# A nanobody at the glycine-rich loop of a bacterial inorganic pyrophosphatase

## The starting design and how it sits

The target is a bacterial inorganic pyrophosphatase, an enzyme that splits pyrophosphate into phosphate; the sequence may cover only one of its domains. Every structure here is predicted, and every statement about binding rests on how the modelled interfaces score, not on measurement.

Target sequence: MTTKAQLDYCQNCRLLIGQRVTVTVTRPLGSVHPKHSDLRYYVNYGHVKGFVGGDGDWQDAYVLGVEQPVQSFTGRVIAVVVRRNDVETKLVVAPEGAHFPKRQIARTVHFQEKYFDHIILTE

The binder is a nanobody, numbered sequentially along the chain shown.

Starting design: QVQLVESGGGLVRTGGSLRLSCAASGSLSDDNLMKWYRQAPGLQREWIATIDTNGNTYYASSVEGRFTGSRENEETVYLYLNNLEPEDTAVYYCEVSQPSEEGSYWGQGTQVTVSS

A model of the two together, with the target as the first chain:
Amino acid sequence: MTTKAQLDYCQNCRLLIGQRVTVTVTRPLGSVHPKHSDLRYYVNYGHVKGFVGGDGDWQDAYVLGVEQPVQSFTGRVIAVVVRRNDVETKLVVAPEGAHFPKRQIARTVHFQEKYFDHIILTE
Amino acid sequence: QVQLVESGGGLVRTGGSLRLSCAASGSLSDDNLMKWYRQAPGLQREWIATIDTNGNTYYASSVEGRFTGSRENEETVYLYLNNLEPEDTAVYYCEVSQPSEEGSYWGQGTQVTVSS
Repeated sequence: MTTKAQLDYCQNCRLLIGQRVTVTVTRPLGSVHPKHSDLRYYVNYGHVKGFVGGDGDWQDAYVLGVEQPVQSFTGRVIAVVVRRNDVETKLVVAPEGAHFPKRQIARTVHFQEKYFDHIILTE
Repeated sequence: QVQLVESGGGLVRTGGSLRLSCAASGSLSDDNLMKWYRQAPGLQREWIATIDTNGNTYYASSVEGRFTGSRENEETVYLYLNNLEPEDTAVYYCEVSQPSEEGSYWGQGTQVTVSS
């Protein structure tokens, strides 16, 4: 069930599409999730300070198009992953000027998003 | 180890105001987030406000414009509850999360009851 808070949060995240943000990487490319040993990160993943998610922590983000583990990355928000019945959404951040079709975004985040009923918004 | 104590709850009439406080003891990370939640009877706990170490504030849409958070210092935050309505009746909780240290700590809660 989508709550009012989840809908408002989803709209706020969509307004970030196109904006330049810096992701602080907490799960570097190749790392294994500390609580789920079968979950390996095939992208750099972290959060964007200064924007809060639906749970009041910093906004989570995937970094696409960076083929090595990094500690941080500055790029453009190109999409939002919206999970049904969750107050959390995830940003998708990519290098300036890089093009990622929605299908490619979906495949790239599938390793984690396959556990959730979700959609990907590019606008 | 961090310990949190909320205070300032009570019984107020519709339209009234309260100030809640949360005092932390122990060592907080430089990137901590001090947060306010509430839980009304029979409902899930709801995030309502976040205050970062620079004093920036962030609010859930349900309370924006009526509630104001502030950070007095590294250890203490306030939540000002204005124009209270009966649906604001809940136990209000303080939580601190420490993104770089992957931990969070919760207070015991303070009851706010709004009468019509």

The starting design sits mainly on target loop residues 50 to 58. From CDR1, binder Leu33 packs on target Asp57 and Trp58, while binder Lys35 forms a salt bridge with Asp57 and hydrogen-bonds to the backbone of Asp55. From CDR2, Thr50 hydrogen-bonds to the backbone of Gly56, Asp52 packs on Trp58, and Tyr58 packs on Gly50, Val52 and Trp58. Framework residues Tyr37 and Trp47 add contacts around Asp55. In CDR3, Ser97 hydrogen-bonds to Asp57 and Glu102 forms a salt bridge with target Arg27. This design is the first template.

## CDR1 and CDR2 around Trp58

Model output for threonine 50 to serine, aspartate 52 to asparagine and serine 97 to glutamate: severely impaired binding to the target. The template stays as it is. In it, Thr50 holds the Gly56 backbone, Asp52 packs on Trp58 and Ser97 hydrogen-bonds to Asp57. The variant yields no reliable pose, so its new contacts cannot be read. Glutamate 97 probably contributes to the loss, since it brings negative charge towards the acidic Asp57, but the three mutations are not separated.

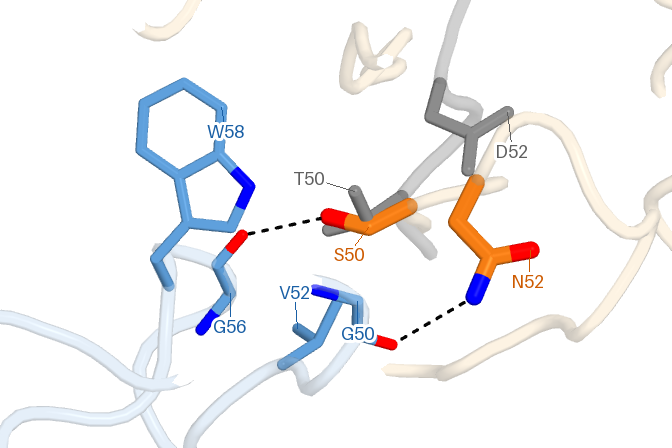
Close-up of threonine 50 to serine and aspartate 52 to asparagine, with the old side chains gray, the new ones orange and target residues Gly50, Val52, Gly56 and Trp58 blue. In every panel, a dashed line is a polar contact in that particular model; only those that persist from model to model count as bonds in the text.

The variant with leucine 33 to tryptophan, aspartate 52 to alanine and proline 99 to threonine is thought to leave this binder far less able to bind the target. The template is kept. Leu33 and Asp52 both pack on Trp58 there, and CDR3 residue Pro99 makes only slight contact with His47 and Trp58. No trustworthy pose emerges for the variant. Alanine 52 offers less surface to Trp58, a possible part of the cause, though the bulkier tryptophan 33 changes at the same time.

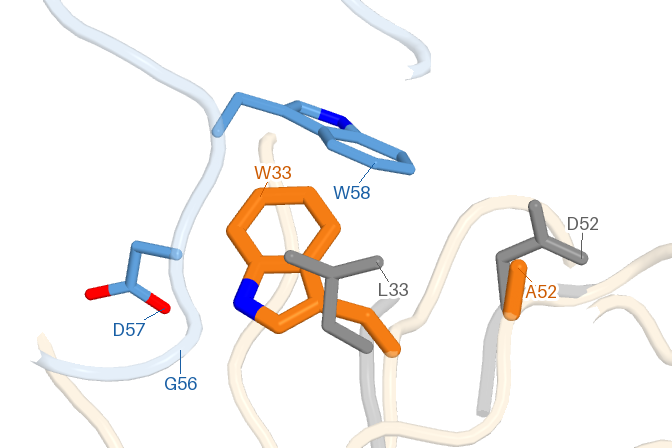
Close-up of leucine 33 to tryptophan and aspartate 52 to alanine, laid onto the earlier design's pose, with target residues Gly56, Asp57 and Trp58.

It seems that leucine 33 to valine, tyrosine 58 to isoleucine and serine 97 to tyrosine, when placed in the template, are strongly unfavorable to predicted binding. The template does not change. Its Tyr58 lies across Gly50, Val52 and Trp58, next to the Leu33 contact. Isoleucine 58 is greasy but not aromatic, so it may be a poorer partner for Trp58. The model is not confident in where this variant sits, and the share of each mutation is unknown.

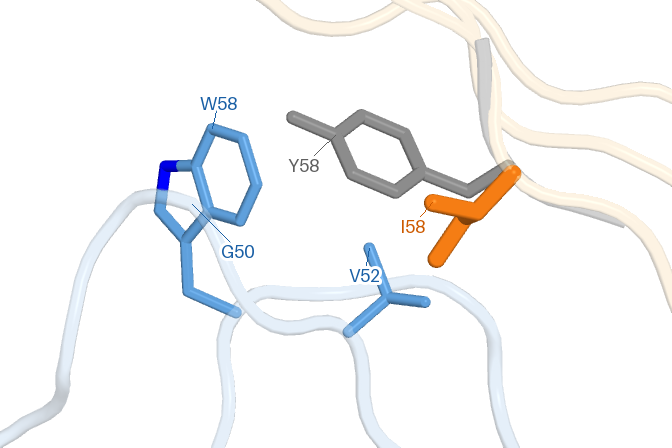
Close-up of tyrosine 58 to isoleucine, laid onto the earlier design's pose, with target residues Gly50, Val52 and Trp58.

Our model estimates that leucine 33 to tyrosine with tyrosine 58 to isoleucine greatly diminishes binding. The template carries on unaltered. This pair moves the aromatic ring from CDR2 to CDR1: position 33 gains one beside Asp57 and Trp58, and position 58 loses the one that covers Gly50, Val52 and Trp58. The exchange does not appear to be an even one, but without a dependable pose the contacts cannot show why.

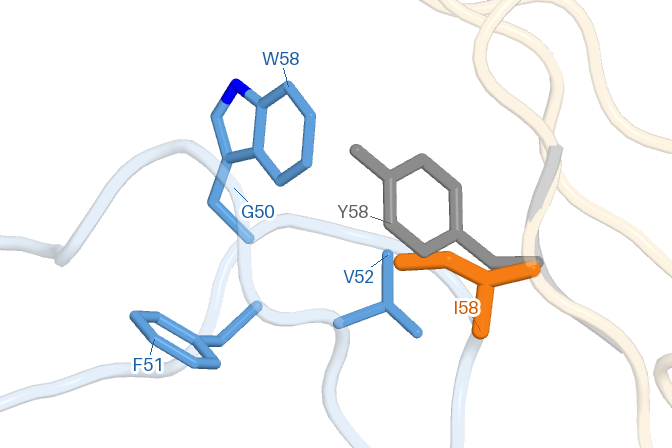
Close-up of tyrosine 58 to isoleucine, laid onto the earlier design's pose, with target residues Gly50, Phe51, Val52 and Trp58.

Carrying leucine 33 to asparagine, aspartate 52 to threonine and tyrosine 58 to glutamate, the binder forms a predicted interaction with the target that is far weaker than that of the template, which is retained. All three template side chains pack on Trp58. Asparagine and glutamate put polar or charged groups where leucine and tyrosine offer nonpolar surface, which probably suits the tryptophan poorly. The variant's own pose is too uncertain to test this.

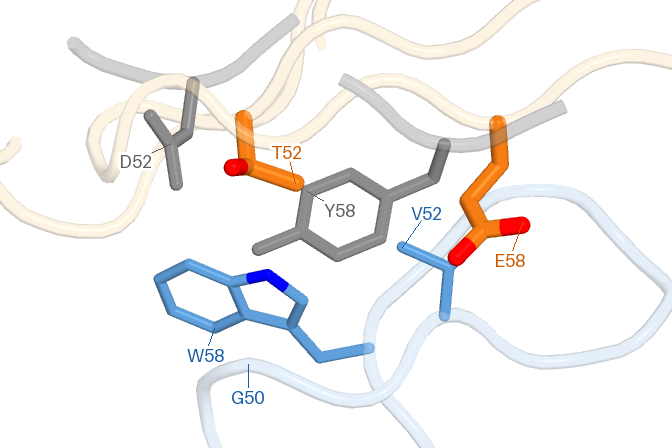
Close-up of tyrosine 58 to glutamate and aspartate 52 to threonine, with target residues Gly50, Val52 and Trp58.

Note re lysine 35 to tyrosine and tyrosine 58 to tryptophan: predicted affinity for the target falls sharply, and the template stands. Tryptophan 58 keeps an aromatic ring, but tyrosine 35 removes a positive charge that pairs with target Asp57. Loss of that salt bridge is a plausible reason, although the larger ring at position 58 could also matter. The model settles on no clear pose.

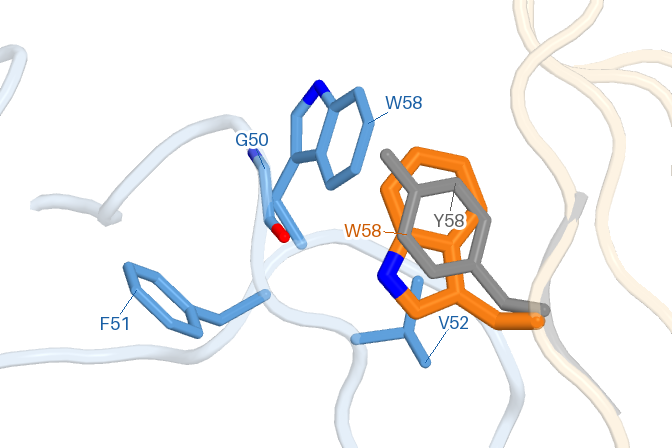
Close-up of tyrosine 58 to tryptophan, laid onto the earlier design's pose, with target residues Gly50, Phe51, Val52 and Trp58.

Model output for leucine 33 to phenylalanine and aspartate 52 to tyrosine: heavily impaired binding to the target. The template is not replaced. Both mutations add aromatic bulk around Trp58, where Leu33 and Asp52 already pack. Extra size may crowd this site, but the variant has no dependable pose and the contacts do not settle the matter.

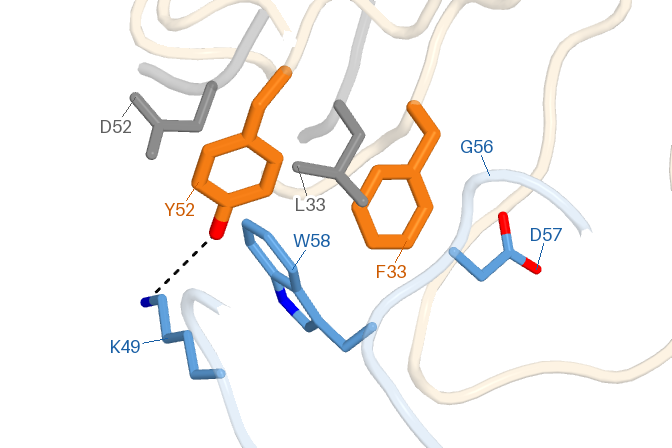
Close-up of leucine 33 to phenylalanine and aspartate 52 to tyrosine, with target residues Lys49, Gly56, Asp57 and Trp58.

## The far end of CDR3

The variant with serine 100 to isoleucine and glycine 103 to aspartate is thought to leave this binder better able to bind the target, and it becomes the new template. Neither original residue has a steady contact. Isoleucine 100 now packs on target Thr26, and its backbone hydrogen-bonds to Arg27; aspartate 103 forms a salt bridge with target Lys35. The neighboring Glu102 also gains hydrogen bonds to His33 and, through its backbone, to target Lys35. Opposite charges at position 103 and Lys35 likely help, though the two mutations are not tested apart.

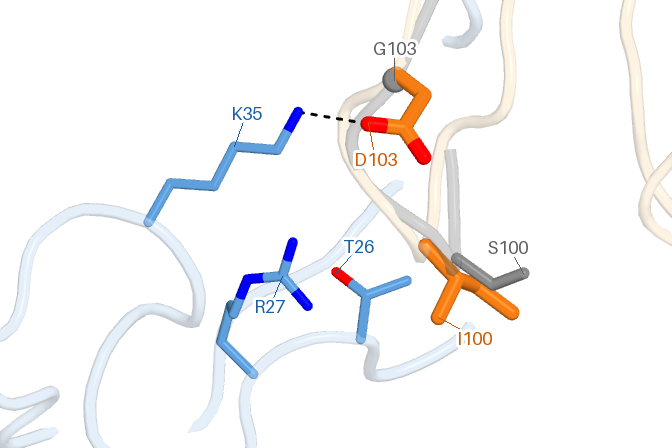
Close-up of serine 100 to isoleucine and glycine 103 to aspartate, with the old binder laid onto the new pose and target residues Thr26, Arg27 and Lys35.

## CDR2 and CDR3 together

It seems that tyrosine 58 to serine and proline 99 to leucine, when placed in the template, are strongly unfavorable to predicted binding. The template remains. Serine is too small to cover Gly50, Val52 and Trp58 as Tyr58 does, which may explain much of the loss. Pro99 has only light contact with Arg27 and His47, and what leucine does there is unclear because the pose is unreliable.

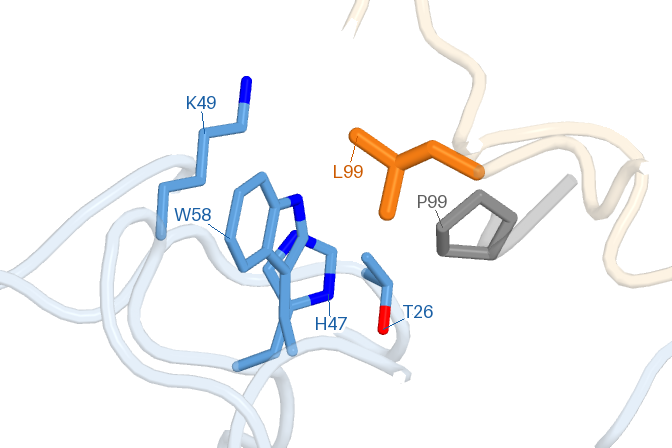
Close-up of proline 99 to leucine, laid onto the earlier design's pose, with target residues Thr26, His47, Lys49 and Trp58.

Our model estimates that aspartate 52 to valine with isoleucine 100 to threonine greatly diminishes binding, so the template is kept. The pose shifts. Valine 52 leaves Trp58 and has only a light touch on Gly50 and Val52, while threonine 100 has no steady contact. Binder Lys35 and Tyr37 both lose their hydrogen bonds to the Asp55 backbone. New packing by Thr50 on Val52 and by Ser97 on Trp58 apparently does not compensate.

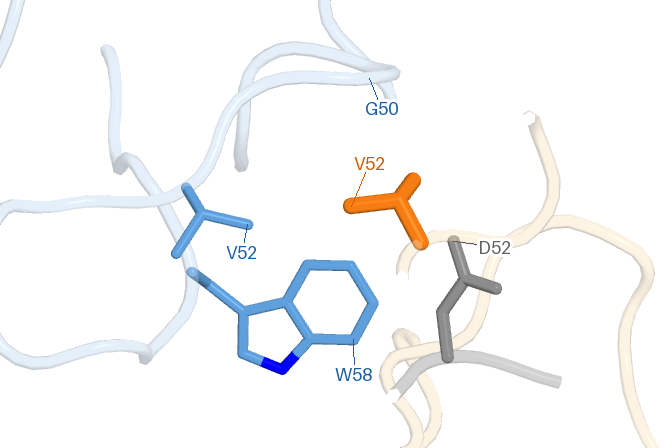
Close-up of aspartate 52 to valine, with target residues Gly50, Val52 and Trp58.

Carrying serine 97 to glycine, proline 99 to glutamate and aspartate 103 to glycine, the binder forms a predicted interaction that is weaker than that of the template, which is retained. Glutamate 99 does gain a salt bridge with Lys49, plus a hydrogen bond and packing on His47. Against this, glycine 97 drops the hydrogen bond to Asp57 and glycine 103 drops the salt bridge with target Lys35. Glycine has no side chain to replace either contact, so the gain at position 99 probably falls short.

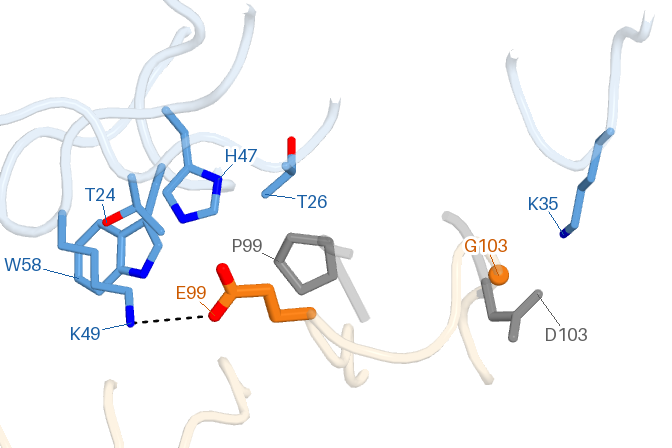
Close-up of proline 99 to glutamate and aspartate 103 to glycine, with target residues Thr24, Thr26, Lys35, His47, Lys49 and Trp58.

## Charged contacts of CDR3

Note re serine 97 to arginine and glutamate 102 to aspartate: predicted affinity for the target improves, and this variant is the new template. Arginine 97 replaces a hydrogen bond with a salt bridge to Asp57 and also packs on it. Aspartate 102 gives up the salt bridge with target Arg27 but keeps its contacts with His33 and its backbone hydrogen bond to target Lys35. The new charge pair at Asp57 is the likelier source of the gain, though the mutations come together.

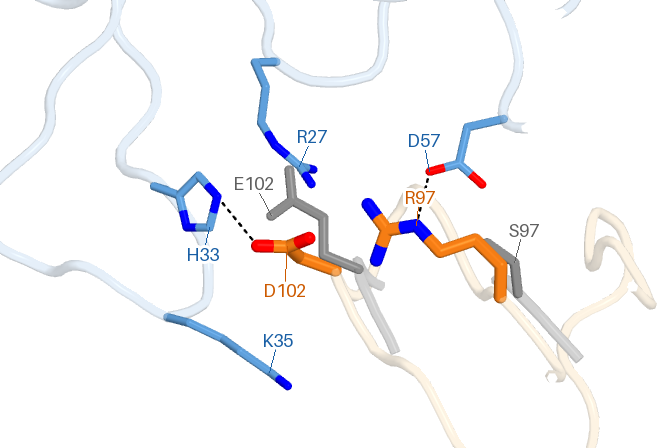
Close-up of glutamate 102 to aspartate and serine 97 to arginine, with target residues Arg27, His33, Lys35 and Asp57.

## Position 50 and the CDR3 loop

Model output for threonine 50 to glutamine and proline 99 to leucine: impaired binding to the target. The template holds. Glutamine 50 keeps the hydrogen bond to the Gly56 backbone and even adds packing on Trp58. Leucine 99 keeps its backbone hydrogen bond to Arg27 but loses the packing of Pro99 on His47. That lost contact may account for the result, but the contacts alone do not prove it.

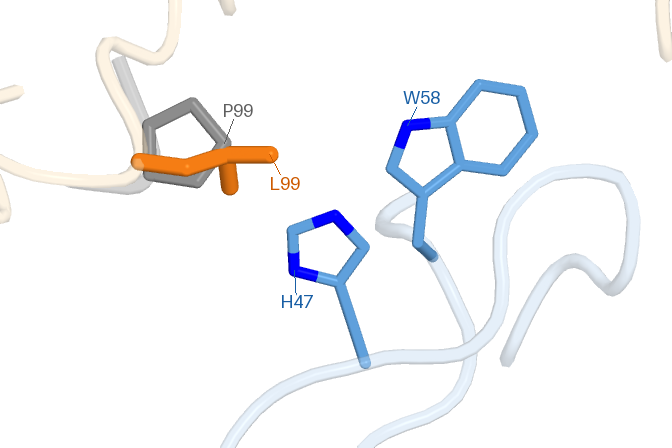
Close-up of proline 99 to leucine, with target residues His47 and Trp58.

The variant with threonine 50 to leucine, proline 99 to glycine and aspartate 103 to glutamate is thought to leave this binder far less able to bind the target, and the template is unchanged. Leucine 50 packs on Val52 and Trp58, but its nonpolar side chain cannot hydrogen-bond to the Gly56 backbone. Glycine 99 loses both Arg27 and His47, and glutamate 103, despite its matching charge, loses the salt bridge with target Lys35. Several contacts go at once, so no single mutation can be blamed.

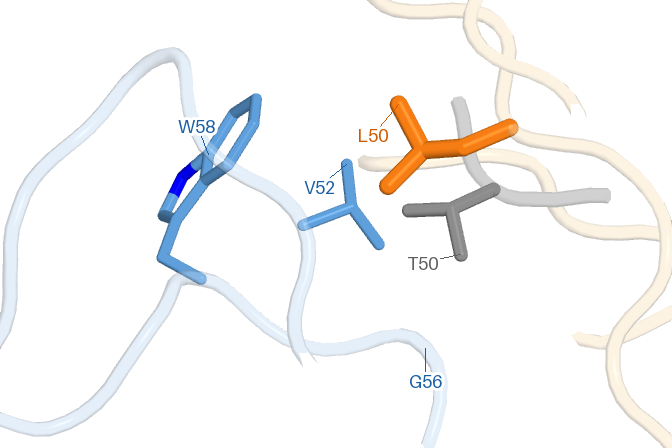
Close-up of threonine 50 to leucine, with target residues Val52, Gly56 and Trp58.

## CDR1 and CDR3 side by side

It seems that leucine 33 to tyrosine, arginine 97 to valine and isoleucine 100 to leucine, when placed in the template, are inconsequential for predicted binding. The template is not replaced. Tyrosine 33 keeps the packing on Asp57 and Trp58 and adds a hydrogen bond to Asp57, while uncharged valine 97 loses the salt bridge to that same residue. Leucine 100 keeps the backbone hydrogen bond to Arg27 and packs on Thr26. Gains and losses plausibly cancel.

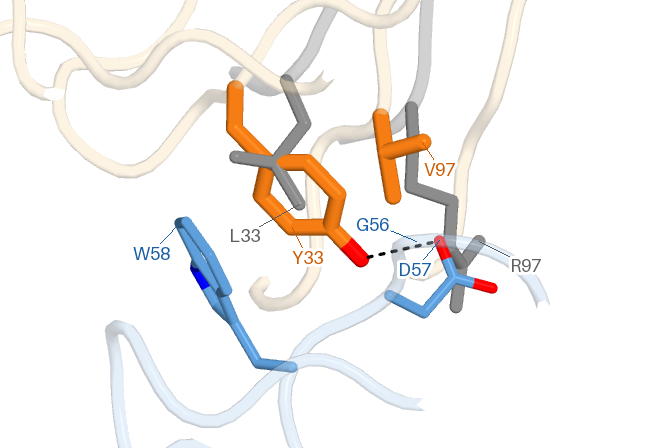
Close-up of leucine 33 to tyrosine and arginine 97 to valine, with target residues Gly56, Asp57 and Trp58.

Our model estimates that asparagine 32 to tyrosine, glutamine 98 to aspartate and proline 99 to phenylalanine boost binding, and the variant is adopted as the template. Positions 32 and 98 have no steady target contact before or after. Phenylalanine 99 keeps the backbone hydrogen bond to Arg27 and extends its packing from His47 to Asp57 and Trp58; its broad aromatic surface is a likely contributor. Binder Asp31 also gains a hydrogen bond to His47, while Trp47 loses its packing on Val52 and Asp102 its backbone hydrogen bond to target Lys35.

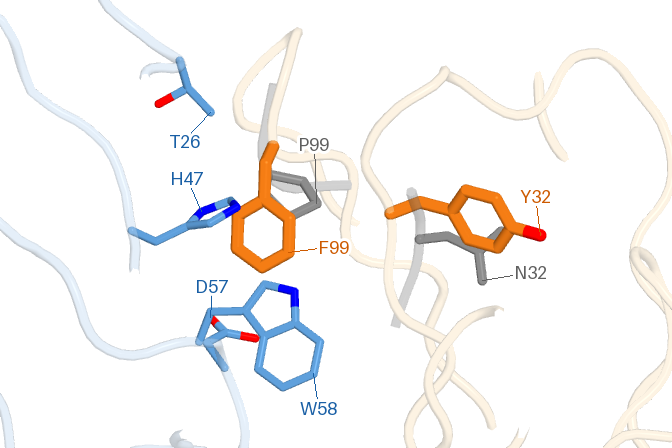
Close-up of proline 99 to phenylalanine and asparagine 32 to tyrosine, with target residues Thr26, His47, Asp57 and Trp58.

## The final design

This last variant is the best overall, predicted to bind far better than the starting design, with a confidently modelled interface.

Final design: QVQLVESGGGLVRTGGSLRLSCAASGSLSDDYLMKWYRQAPGLQREWIATIDTNGNTYYASSVEGRFTGSRENEETVYLYLNNLEPEDTAVYYCEVRDFIEDDSYWGQGTQVTVSS

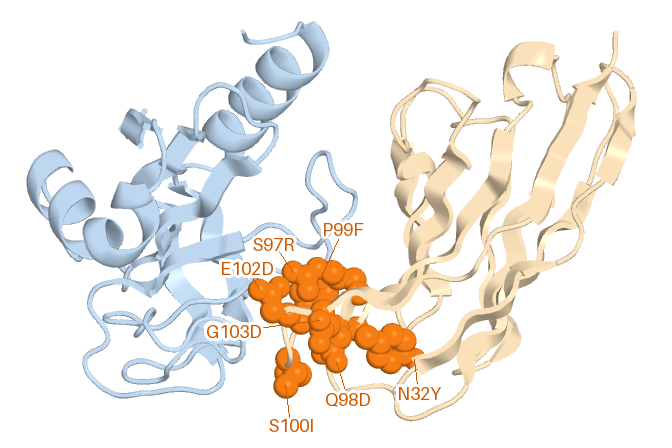
The whole final complex, with the target pale blue, the binder pale orange and the side chains that differ from the start shown as orange spheres.

## What this target wants from a binder

The predictions favor a binder that covers Trp58, answers the charge of Asp57 and reaches the loops around Arg27, Lys35 and His47 with CDR3.

Around Trp58, they favor keeping Tyr58 and Asp52: every variant that changes either one is predicted to be far worse, though always alongside other mutations. At position 33, leucine is the safe choice; tyrosine is tolerated in one combination. Thr50 is best kept for its hydrogen bond to Gly56, since no replacement tried there comes out ahead.

Asp57 calls for positive charge. Binder Lys35 and Arg97 both supply it, and acidic residues nearby are best avoided; Glu95 still sits close to Asp57 in the final model and remains a possible weak point.

In CDR3, position 103 favors aspartate, which pairs with target Lys35 where glycine and glutamate do not. Position 100 favors a nonpolar side chain such as isoleucine, with leucine apparently acceptable. Position 99 favors a large aromatic ring over the leucine, glycine, threonine or glutamate tried there. Aspartate 102 keeps contact with His33. Because most mutations are tested in groups, these preferences are guides, not proven rules.